# Tuning a minibinder against an IrrE N-terminal-like domain

A lone tryptophan stands out in the binding site of this IrrE N-terminal-like domain-containing protein, among charged side chains, loops and an exposed strand.

Target sequence: MSEDALEYIALQWASRIRDRPLPDGLEGVYDVERNEIILSDRLSSIQRRCVLAHEISHAKHHDVGCKADAYTEQRADAEAARMLISQADYITAEILYGNDECAIARELNVMPWIIQAYKNWLHDSVAL

Starting minibinder, 63 residues: MKVTFTEDGGFTAEVDEDGVPKSISGEFRVDGKRPPPTAEQRAETIALAEEILEEARAEKAAQ

Co-folded model of the target and the binder:
Amino acid sequence: MSEDALEYIALQWASRIRDRPLPDGLEGVYDVERNEIILSDRLSSIQRRCVLAHEISHAKHHDVGCKADAYTEQRADAEAARMLISQADYITAEILYGNDECAIARELNVMPWIIQAYKNWLHDSVAL
Amino acid sequence: MKVTFTEDGGFTAEVDEDGVPKSISGEFRVDGKRPPPTAEQRAETIALAEEILEEARAEKAAQ
Repeated sequence: MSEDALEYIALQWASRIRDRPLPDGLEGVYDVERNEIILSDRLSSIQRRCVLAHEISHAKHHDVGCKADAYTEQRADAEAARMLISQADYITAEILYGNDECAIARELNVMPWIIQAYKNWLHDSVAL
Repeated sequence: MKVTFTEDGGFTAEVDEDGVPKSISGEFRVDGKRPPPTAEQRAETIALAEEILEEARAEKAAQ
């Protein structure tokens, strides 16, 4: 999914997206009251797409009071992975590179943690 | 203001003013992992949360 398409989707759920300095290691912030997505201005283009997709999940669900728990974060990672990865492209990359998550991530232009989240979503979906 | 940090790299800052919950949240990620933030990161994040909440108050007061 292109960055322009992703920002269009984000603005269906959030009122504003802004980039600013954030503490080291903090990639994104969601402000429920202002309905605003805030992204670190230190992110690479690939990182920014991945973090924005993650924050869209929080905006879509209006995550309040529970966003610090493992379930809410896993859901946000899974939803981000599903927005960024087509199943057809993933299957092709997996045929080429097998279990090499870094190679698959490079092929699909996403961070490795998106590939992990996508695999986790597939595993949970198939097992159910 | 109540700020919570988790072992999996999350933070939440919450305020309940006039019966309306106000919440700011975010996630730390380093090398694809979500380590708990250091003491310095926690202090800077608390300061960030205070700044963001004050921005929201100032905007509301200006309406």

All structures were computed, and each change in binding reflects how a prediction model rated the interface, with nothing measured.

At the start, the binder's third strand paired with the target's backbone, while its helix lay along the target's Arg20, Leu22 and Pro23. Each design was made from the best so far, called the current lead.

## Design 1: lysine 22 to glutamate, phenylalanine 28 to methionine

Binder Lys22 formed a salt bridge with target Glu33, and binder Phe28 rested against target Gly25 and Leu26. With both replaced, affinity was predicted to fall sharply. The methionine kept the ring's partners, while the glutamate put negative charge beside Glu33. Repulsion, loss of the ring or both may have been responsible.

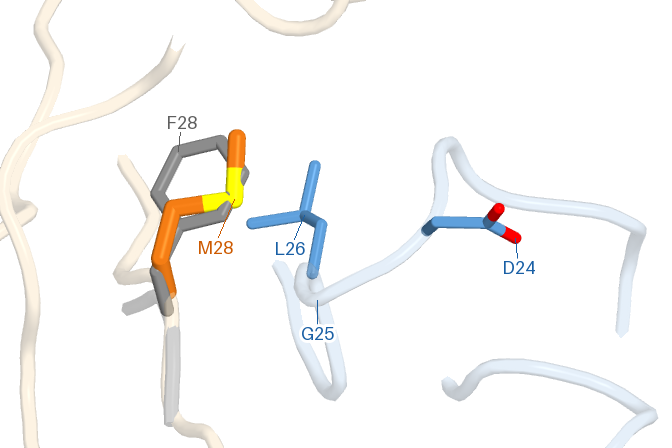
Phenylalanine 28 (gray) to methionine (orange), beside target Asp24, Gly25 and Leu26 (blue). These views use one predicted model apiece and draw its polar contacts as dashes; the text follows the consensus of the predictions, so the two can differ.

## Design 2: glutamate 27 to histidine

Binder Glu27 paired with the target's backbone and hydrogen-bonded to its His54, close to its acidic Glu55 and Glu73. By the model's reckoning, the histidine variant bound about as well as the current lead, which was retained. The histidine hydrogen-bonded to Glu73, so relief from repulsion perhaps offset the bonds it gave up.

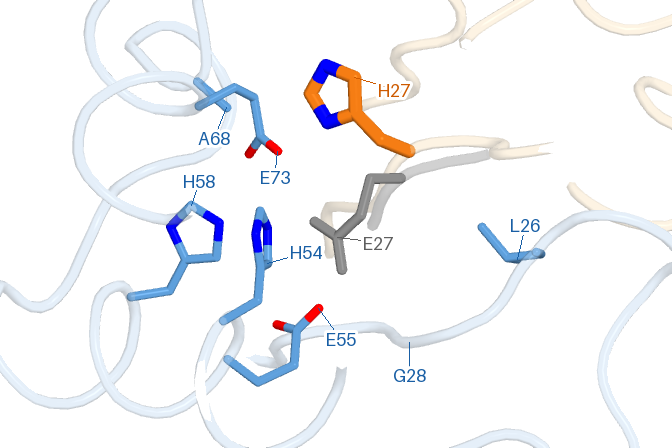
Glutamate 27 to histidine, among target His54, Glu55 and Glu73.

## Design 3: glutamate 59 to tyrosine

Near the end of the binder's helix, Glu59 formed a salt bridge with target Arg34. The prediction placed the tyrosine variant below the current lead. The ring lay against that arginine, and binder Lys22 lost its salt bridge. A bulky aromatic may fit this charged edge poorly.

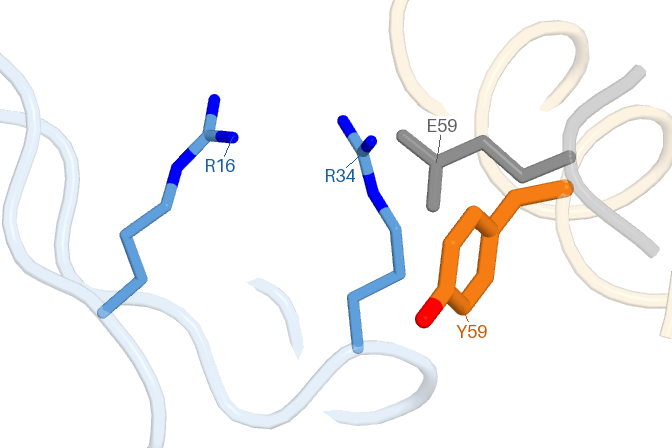
Glutamate 59 to tyrosine, near target Arg16 and Arg34.

## Design 4: glutamate 27 to threonine, arginine 29 to lysine

Binder Glu27 touched target His54, while the binder's loop residue Arg29 bridged target Glu27 and Asp77 and leaned on Trp113. The double replacement was expected to leave the binder less able to bind. The threonine hydrogen-bonded to target Glu73, and the lysine bridged only to Asp77. Lysine probably cannot span the acids as arginine does, though the threonine may share the blame.

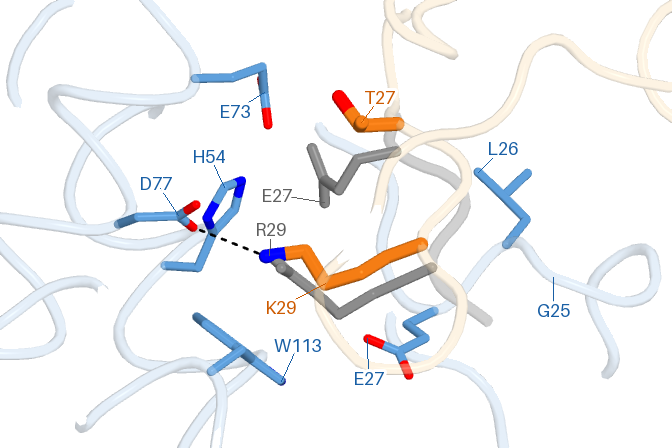
Glutamate 27 to threonine and arginine 29 to lysine, with target Glu73, Asp77 and Trp113.

## Design 5: glycine 26 to serine

Gly26, in the binder's pairing strand, only grazed target Leu26, Gly28 and Val29. Versus the current lead, the serine variant was predicted to be much the weaker binder. It could not be placed reliably on the target. Possibly the strands approach too closely here to admit a side chain.

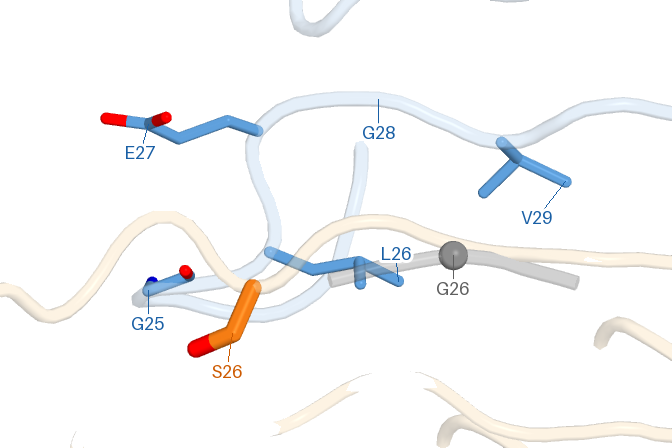
Glycine 26 to serine, laid onto the earlier pose beside target Leu26, Gly28 and Val29.

## Design 6: arginine 29 to tyrosine

Binder Arg29 held target Glu27, Asp77 and Trp113, and its backbone bonded to target Gly25. With tyrosine there, the binder badly underperformed the current lead in the model. The backbone bond and the packing on Trp113 survived, but the salt bridges vanished, suggesting that this acidic patch needs positive charge.

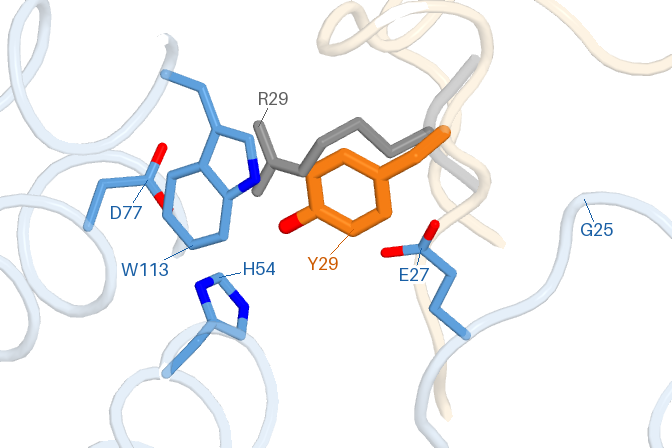
Arginine 29 to tyrosine, with target Glu27, Asp77 and Trp113.

## Design 7: lysine 22 to methionine

Lys22, on the binder's third strand, paired its charge with target Glu33. With methionine in its place, affinity was predicted to rise, and this became the current lead. The methionine made little contact, but neighboring Pro21 now met target Glu33 and bonded through its backbone to target Arg34. That reseating may have been worth more than an exposed salt bridge.

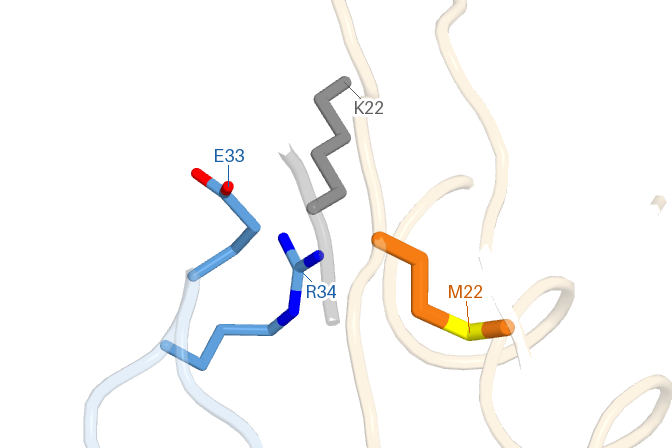
Lysine 22 to methionine, beside target Glu33 and Arg34.

## Design 8: phenylalanine 11 to tryptophan

From the binder's second strand, Phe11 covered target Leu26 and Val29. The model judged the tryptophan variant a weaker binder than the current lead. It reached the same residues, but binder Pro21 lost its hydrogen bond and binder Leu48 left target Pro23. The larger ring may have nudged the binder out of position.

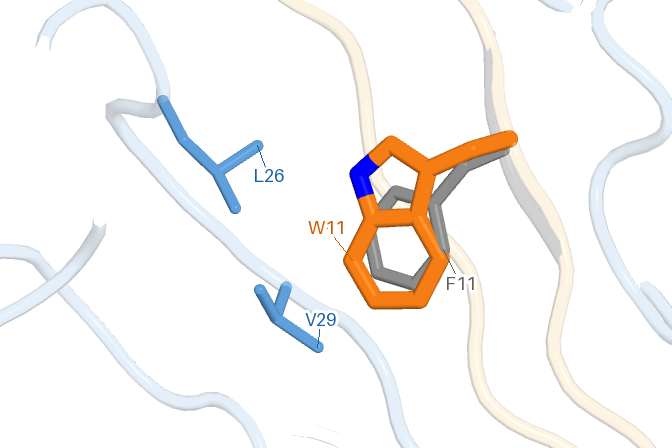
Phenylalanine 11 to tryptophan, against target Leu26 and Val29.

## Design 9: arginine 29 to methionine, leucine 48 to methionine

Binder Arg29 occupied the acidic patch, and the helix's Leu48 touched target Arg20, Leu22 and Pro23. The computed ranking put this pair below the current lead. Met29 kept only the backbone bond, while Met48 traded target Arg20 for Leu26. The missing salt bridges seem the likelier cause, though neither replacement was tried alone.

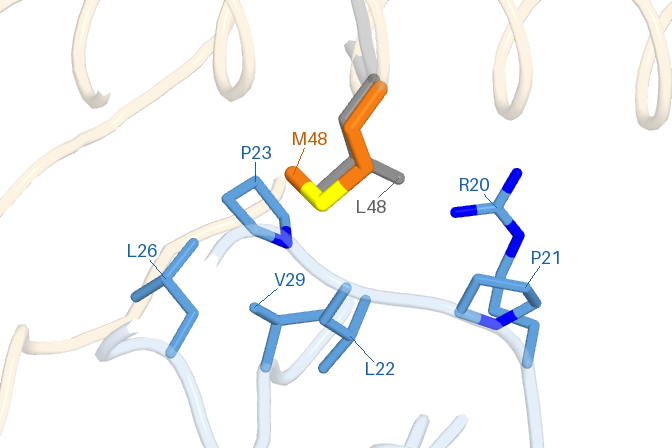
Leucine 48 to methionine, among target Arg20, Leu22, Pro23 and Leu26.

## Design 10: threonine 12 to phenylalanine, isoleucine 24 to histidine, serine 25 to glutamine, arginine 29 to tyrosine

On the binder, Thr12 touched target Gly65, Ile24 met target Val29 and Asp31, Ser25 paired with target Tyr30, and Arg29 bridged the acids. These replacements were expected to leave it far less able to bind. The binder shifted, losing steady contact at position 24, backbone pairing at 25 and the salt bridges at 29. Together those losses probably outweighed Phe12's new reach to target Ala68.

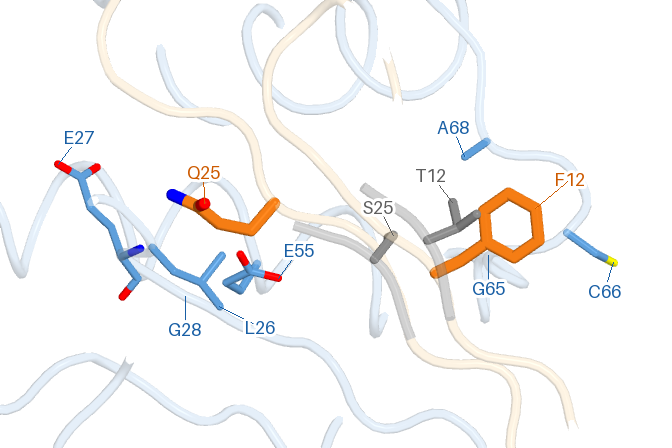
Serine 25 to glutamine and threonine 12 to phenylalanine, near target Gly28, Gly65 and Ala68, with the old binder laid onto the new pose.

## Design 11: serine 23 to asparagine, glutamate 27 to histidine

Binder Ser23 paired with the backbone of target Val32, and binder Glu27 bonded to target His54 amid like charges. Versus the current lead, this variant was modelled as the stronger binder, and both replacements were kept. Asn23 added packing on Val32 and a hydrogen bond to the backbone of target Gly65, while His27 bonded to target Glu73. The histidine had been neutral in an earlier background, which points to the asparagine or the combination.

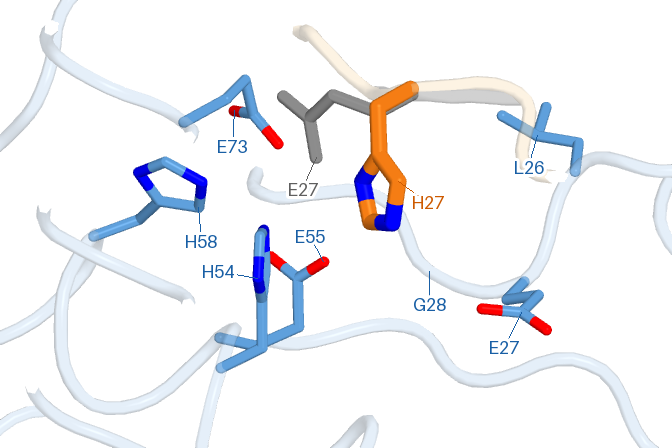
Glutamate 27 to histidine, with target His54, His58 and Glu73.

## Design 12: phenylalanine 28 to valine, alanine 56 to glutamine

Binder Phe28 lay on target Gly25 and Leu26, and binder Ala56 on target Arg34. With both replaced, predicted affinity fell steeply. Val28 kept the same partners and Gln56 hydrogen-bonded to target Asp31, but binder Pro21 lost its contacts. Thinner packing at 28 or crowding at 56 could explain the drop.

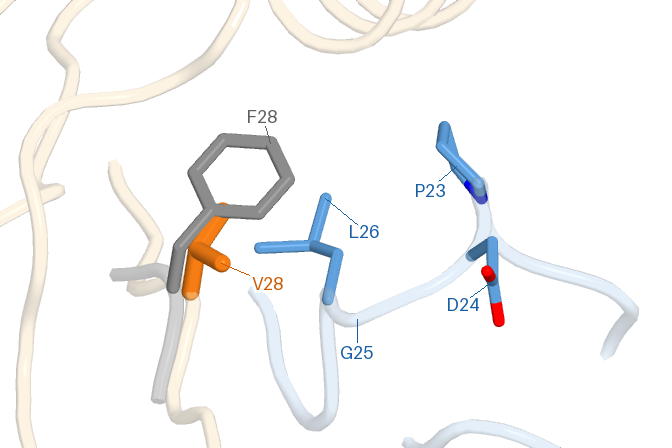
Phenylalanine 28 to valine, beside target Gly25 and Leu26.

## Design 13: proline 21 to arginine

The binder's loop residue Pro21 touched target Glu33 and bonded to target Arg34. By the model's reckoning, the arginine variant roughly equalled the current lead, and it was not kept. It gained a salt bridge to Glu33 but lost the backbone bond, apparently an even trade.

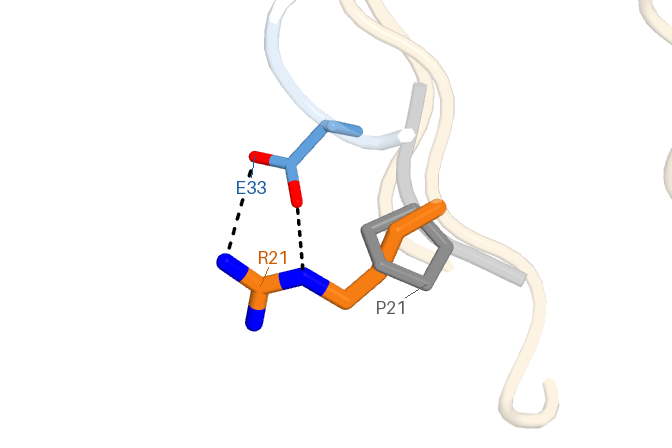
Proline 21 to arginine, next to target Glu33.

## Design 14: isoleucine 24 to leucine, arginine 29 to valine

Binder Ile24 rested on target Asp31, and binder Arg29 spanned the acidic patch. The prediction placed this design below the current lead. Leu24 added contact with target Val29, whereas the binder's new valine retained only its backbone bond. Losing the acids and Trp113 probably dominated.

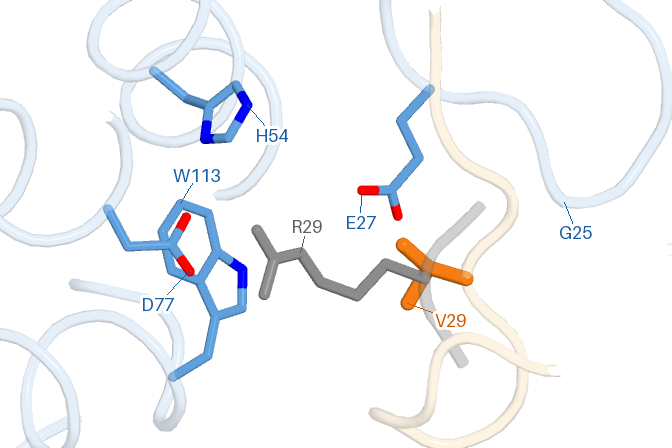
Arginine 29 to valine, with target Glu27, Asp77 and Trp113.

## Design 15: glutamate 51 to leucine, glutamate 59 to lysine

On the binder's helix, Glu51 and Glu59 formed salt bridges with target Arg20 and Arg16, respectively. Replacing them was expected to leave the binder about as able to bind, so the current lead stood. Both bridges disappeared, and the lysine sat near Arg16's like charge. These pairings may contribute little, as is common where water screens charges.

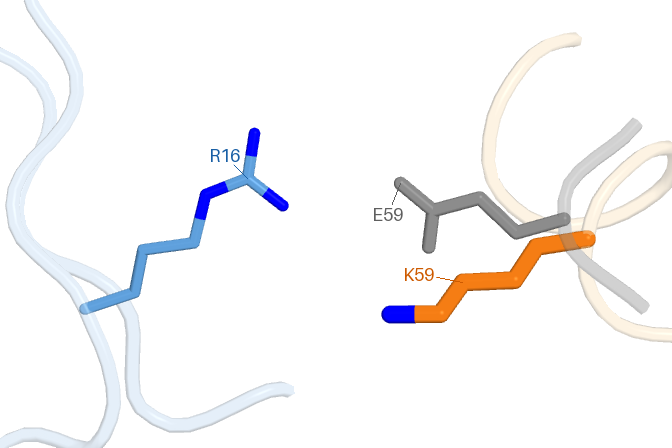
Glutamate 59 to lysine, near target Arg16.

## Design 16: threonine 12 to valine, aspartate 16 to asparagine, histidine 27 to isoleucine, arginine 34 to histidine

Binder Thr12 hydrogen-bonded to target Gly65, binder Asp16 had no steady partner, and binder His27 and Arg34 both touched target Glu73. Versus the current lead, this variant was the stronger predicted binder, and all four replacements were carried forward. Val12 and Ile27 kept their packing without the hydrogen bonds, Asn16 stayed clear, and His34 only brushed target Asp77. Beta-branched isoleucine may suit the strand, but the contacts do not explain the gain or single out a replacement.

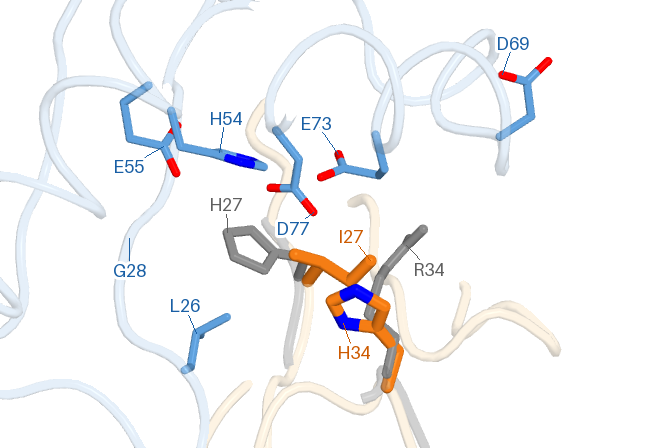
Histidine 27 to isoleucine and arginine 34 to histidine, near target His54, Glu73 and Asp77.

## Design 17: phenylalanine 11 to tyrosine, threonine 45 to isoleucine

Binder Phe11 covered target Leu26 and Val29, while the helix's Thr45 skimmed target Pro23 and Leu26. In the model, this design fell far short of the current lead. Both new side chains touched Leu26, but the tyrosine lost Val29 and binder Gln41 lost its bond to target Asp24. A hydroxyl on a greasy patch, or extra bulk at 45, may have disturbed the fit.

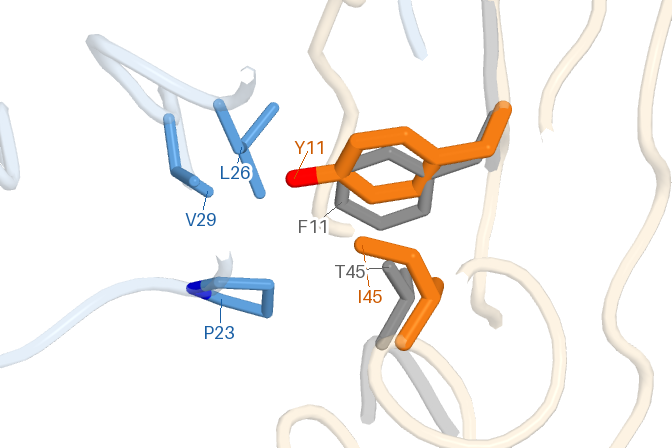
Phenylalanine 11 to tyrosine and threonine 45 to isoleucine, around target Pro23, Leu26 and Val29.

## Design 18: arginine 29 to valine

Binder Arg29 still engaged target Glu27, Asp77 and Trp113. With valine as the sole replacement, affinity was predicted to fall sharply. The valine kept the backbone bond and touched target Glu27, but made no salt bridges and missed Trp113. Charge and reach both appear to matter here.

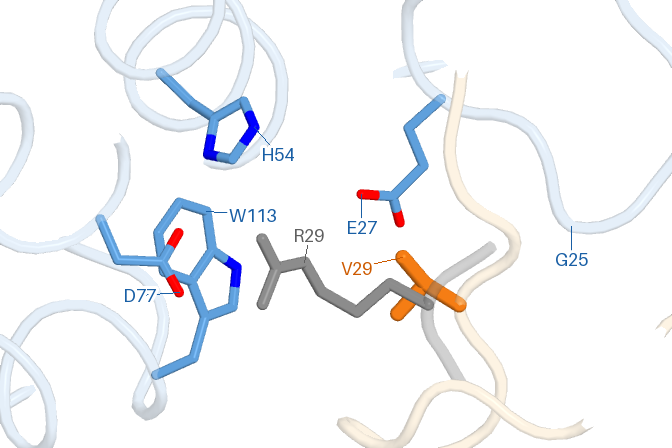
Arginine 29 to valine, beside target Gly25, Glu27, Asp77 and Trp113.

## Design 19: phenylalanine 11 to leucine, asparagine 23 to glutamine, arginine 29 to serine, glutamate 55 to tyrosine

On the binder, Phe11 covered the greasy patch, Asn23 linked target Val32 and Gly65, Arg29 held the acids, and Glu55 bridged target Arg18 and Arg20. The model rated this variant a far weaker binder than the current lead. No dependable binding geometry emerged. Losing the arginine probably contributed, but the effects cannot be separated.

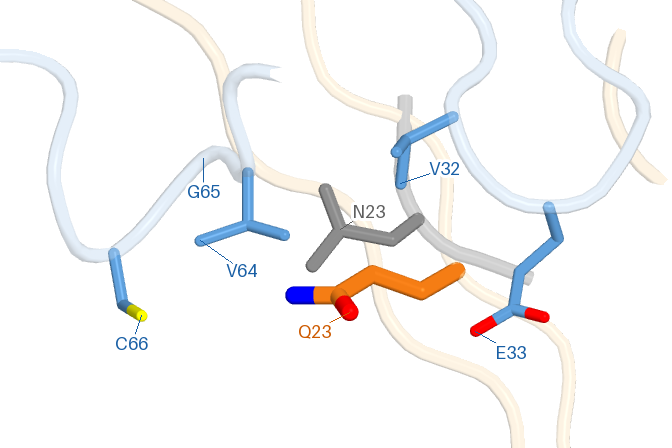
Asparagine 23 to glutamine, laid onto the earlier pose near target Val32 and Gly65.

## What this target wants from a binder

Design 16 was the best overall, with predicted binding far better than the start. It carried Val12, Asn16, Met22, Asn23, Ile27 and His34.

Final sequence: MKVTFTEDGGFVAEVNEDGVPMNISGIFRVDGKHPPPTAEQRAETIALAEEILEEARAEKAAQ

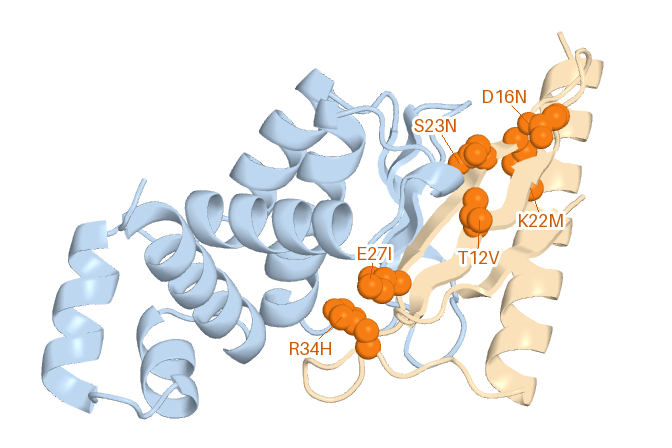
The final complex, with the target pale blue, the binder pale orange and side chains changed from the start as orange spheres.

The predictions favor a binder strand paired with target Tyr30 and Val32, with glycine at binder position 26 and probably asparagine at 23 to reach target Gly65. Their clearest preference is arginine at 29, spanning target Glu27 and Asp77 while lying on Trp113. Every design that replaced it lost ground.

For packing, they favor phenylalanine at 11 over target Leu26 and Val29. Binder Phe28, Leu48 and Ala56 also look worth keeping, although each was changed only alongside another residue. Methionine is preferred to lysine at 22, position 27 does not need its negative charge, and the salt bridges from 51 and 59 appear dispensable.

They argue against a side chain at 26, a larger ring at 11, tyrosine at 59, and short or uncharged residues at 29.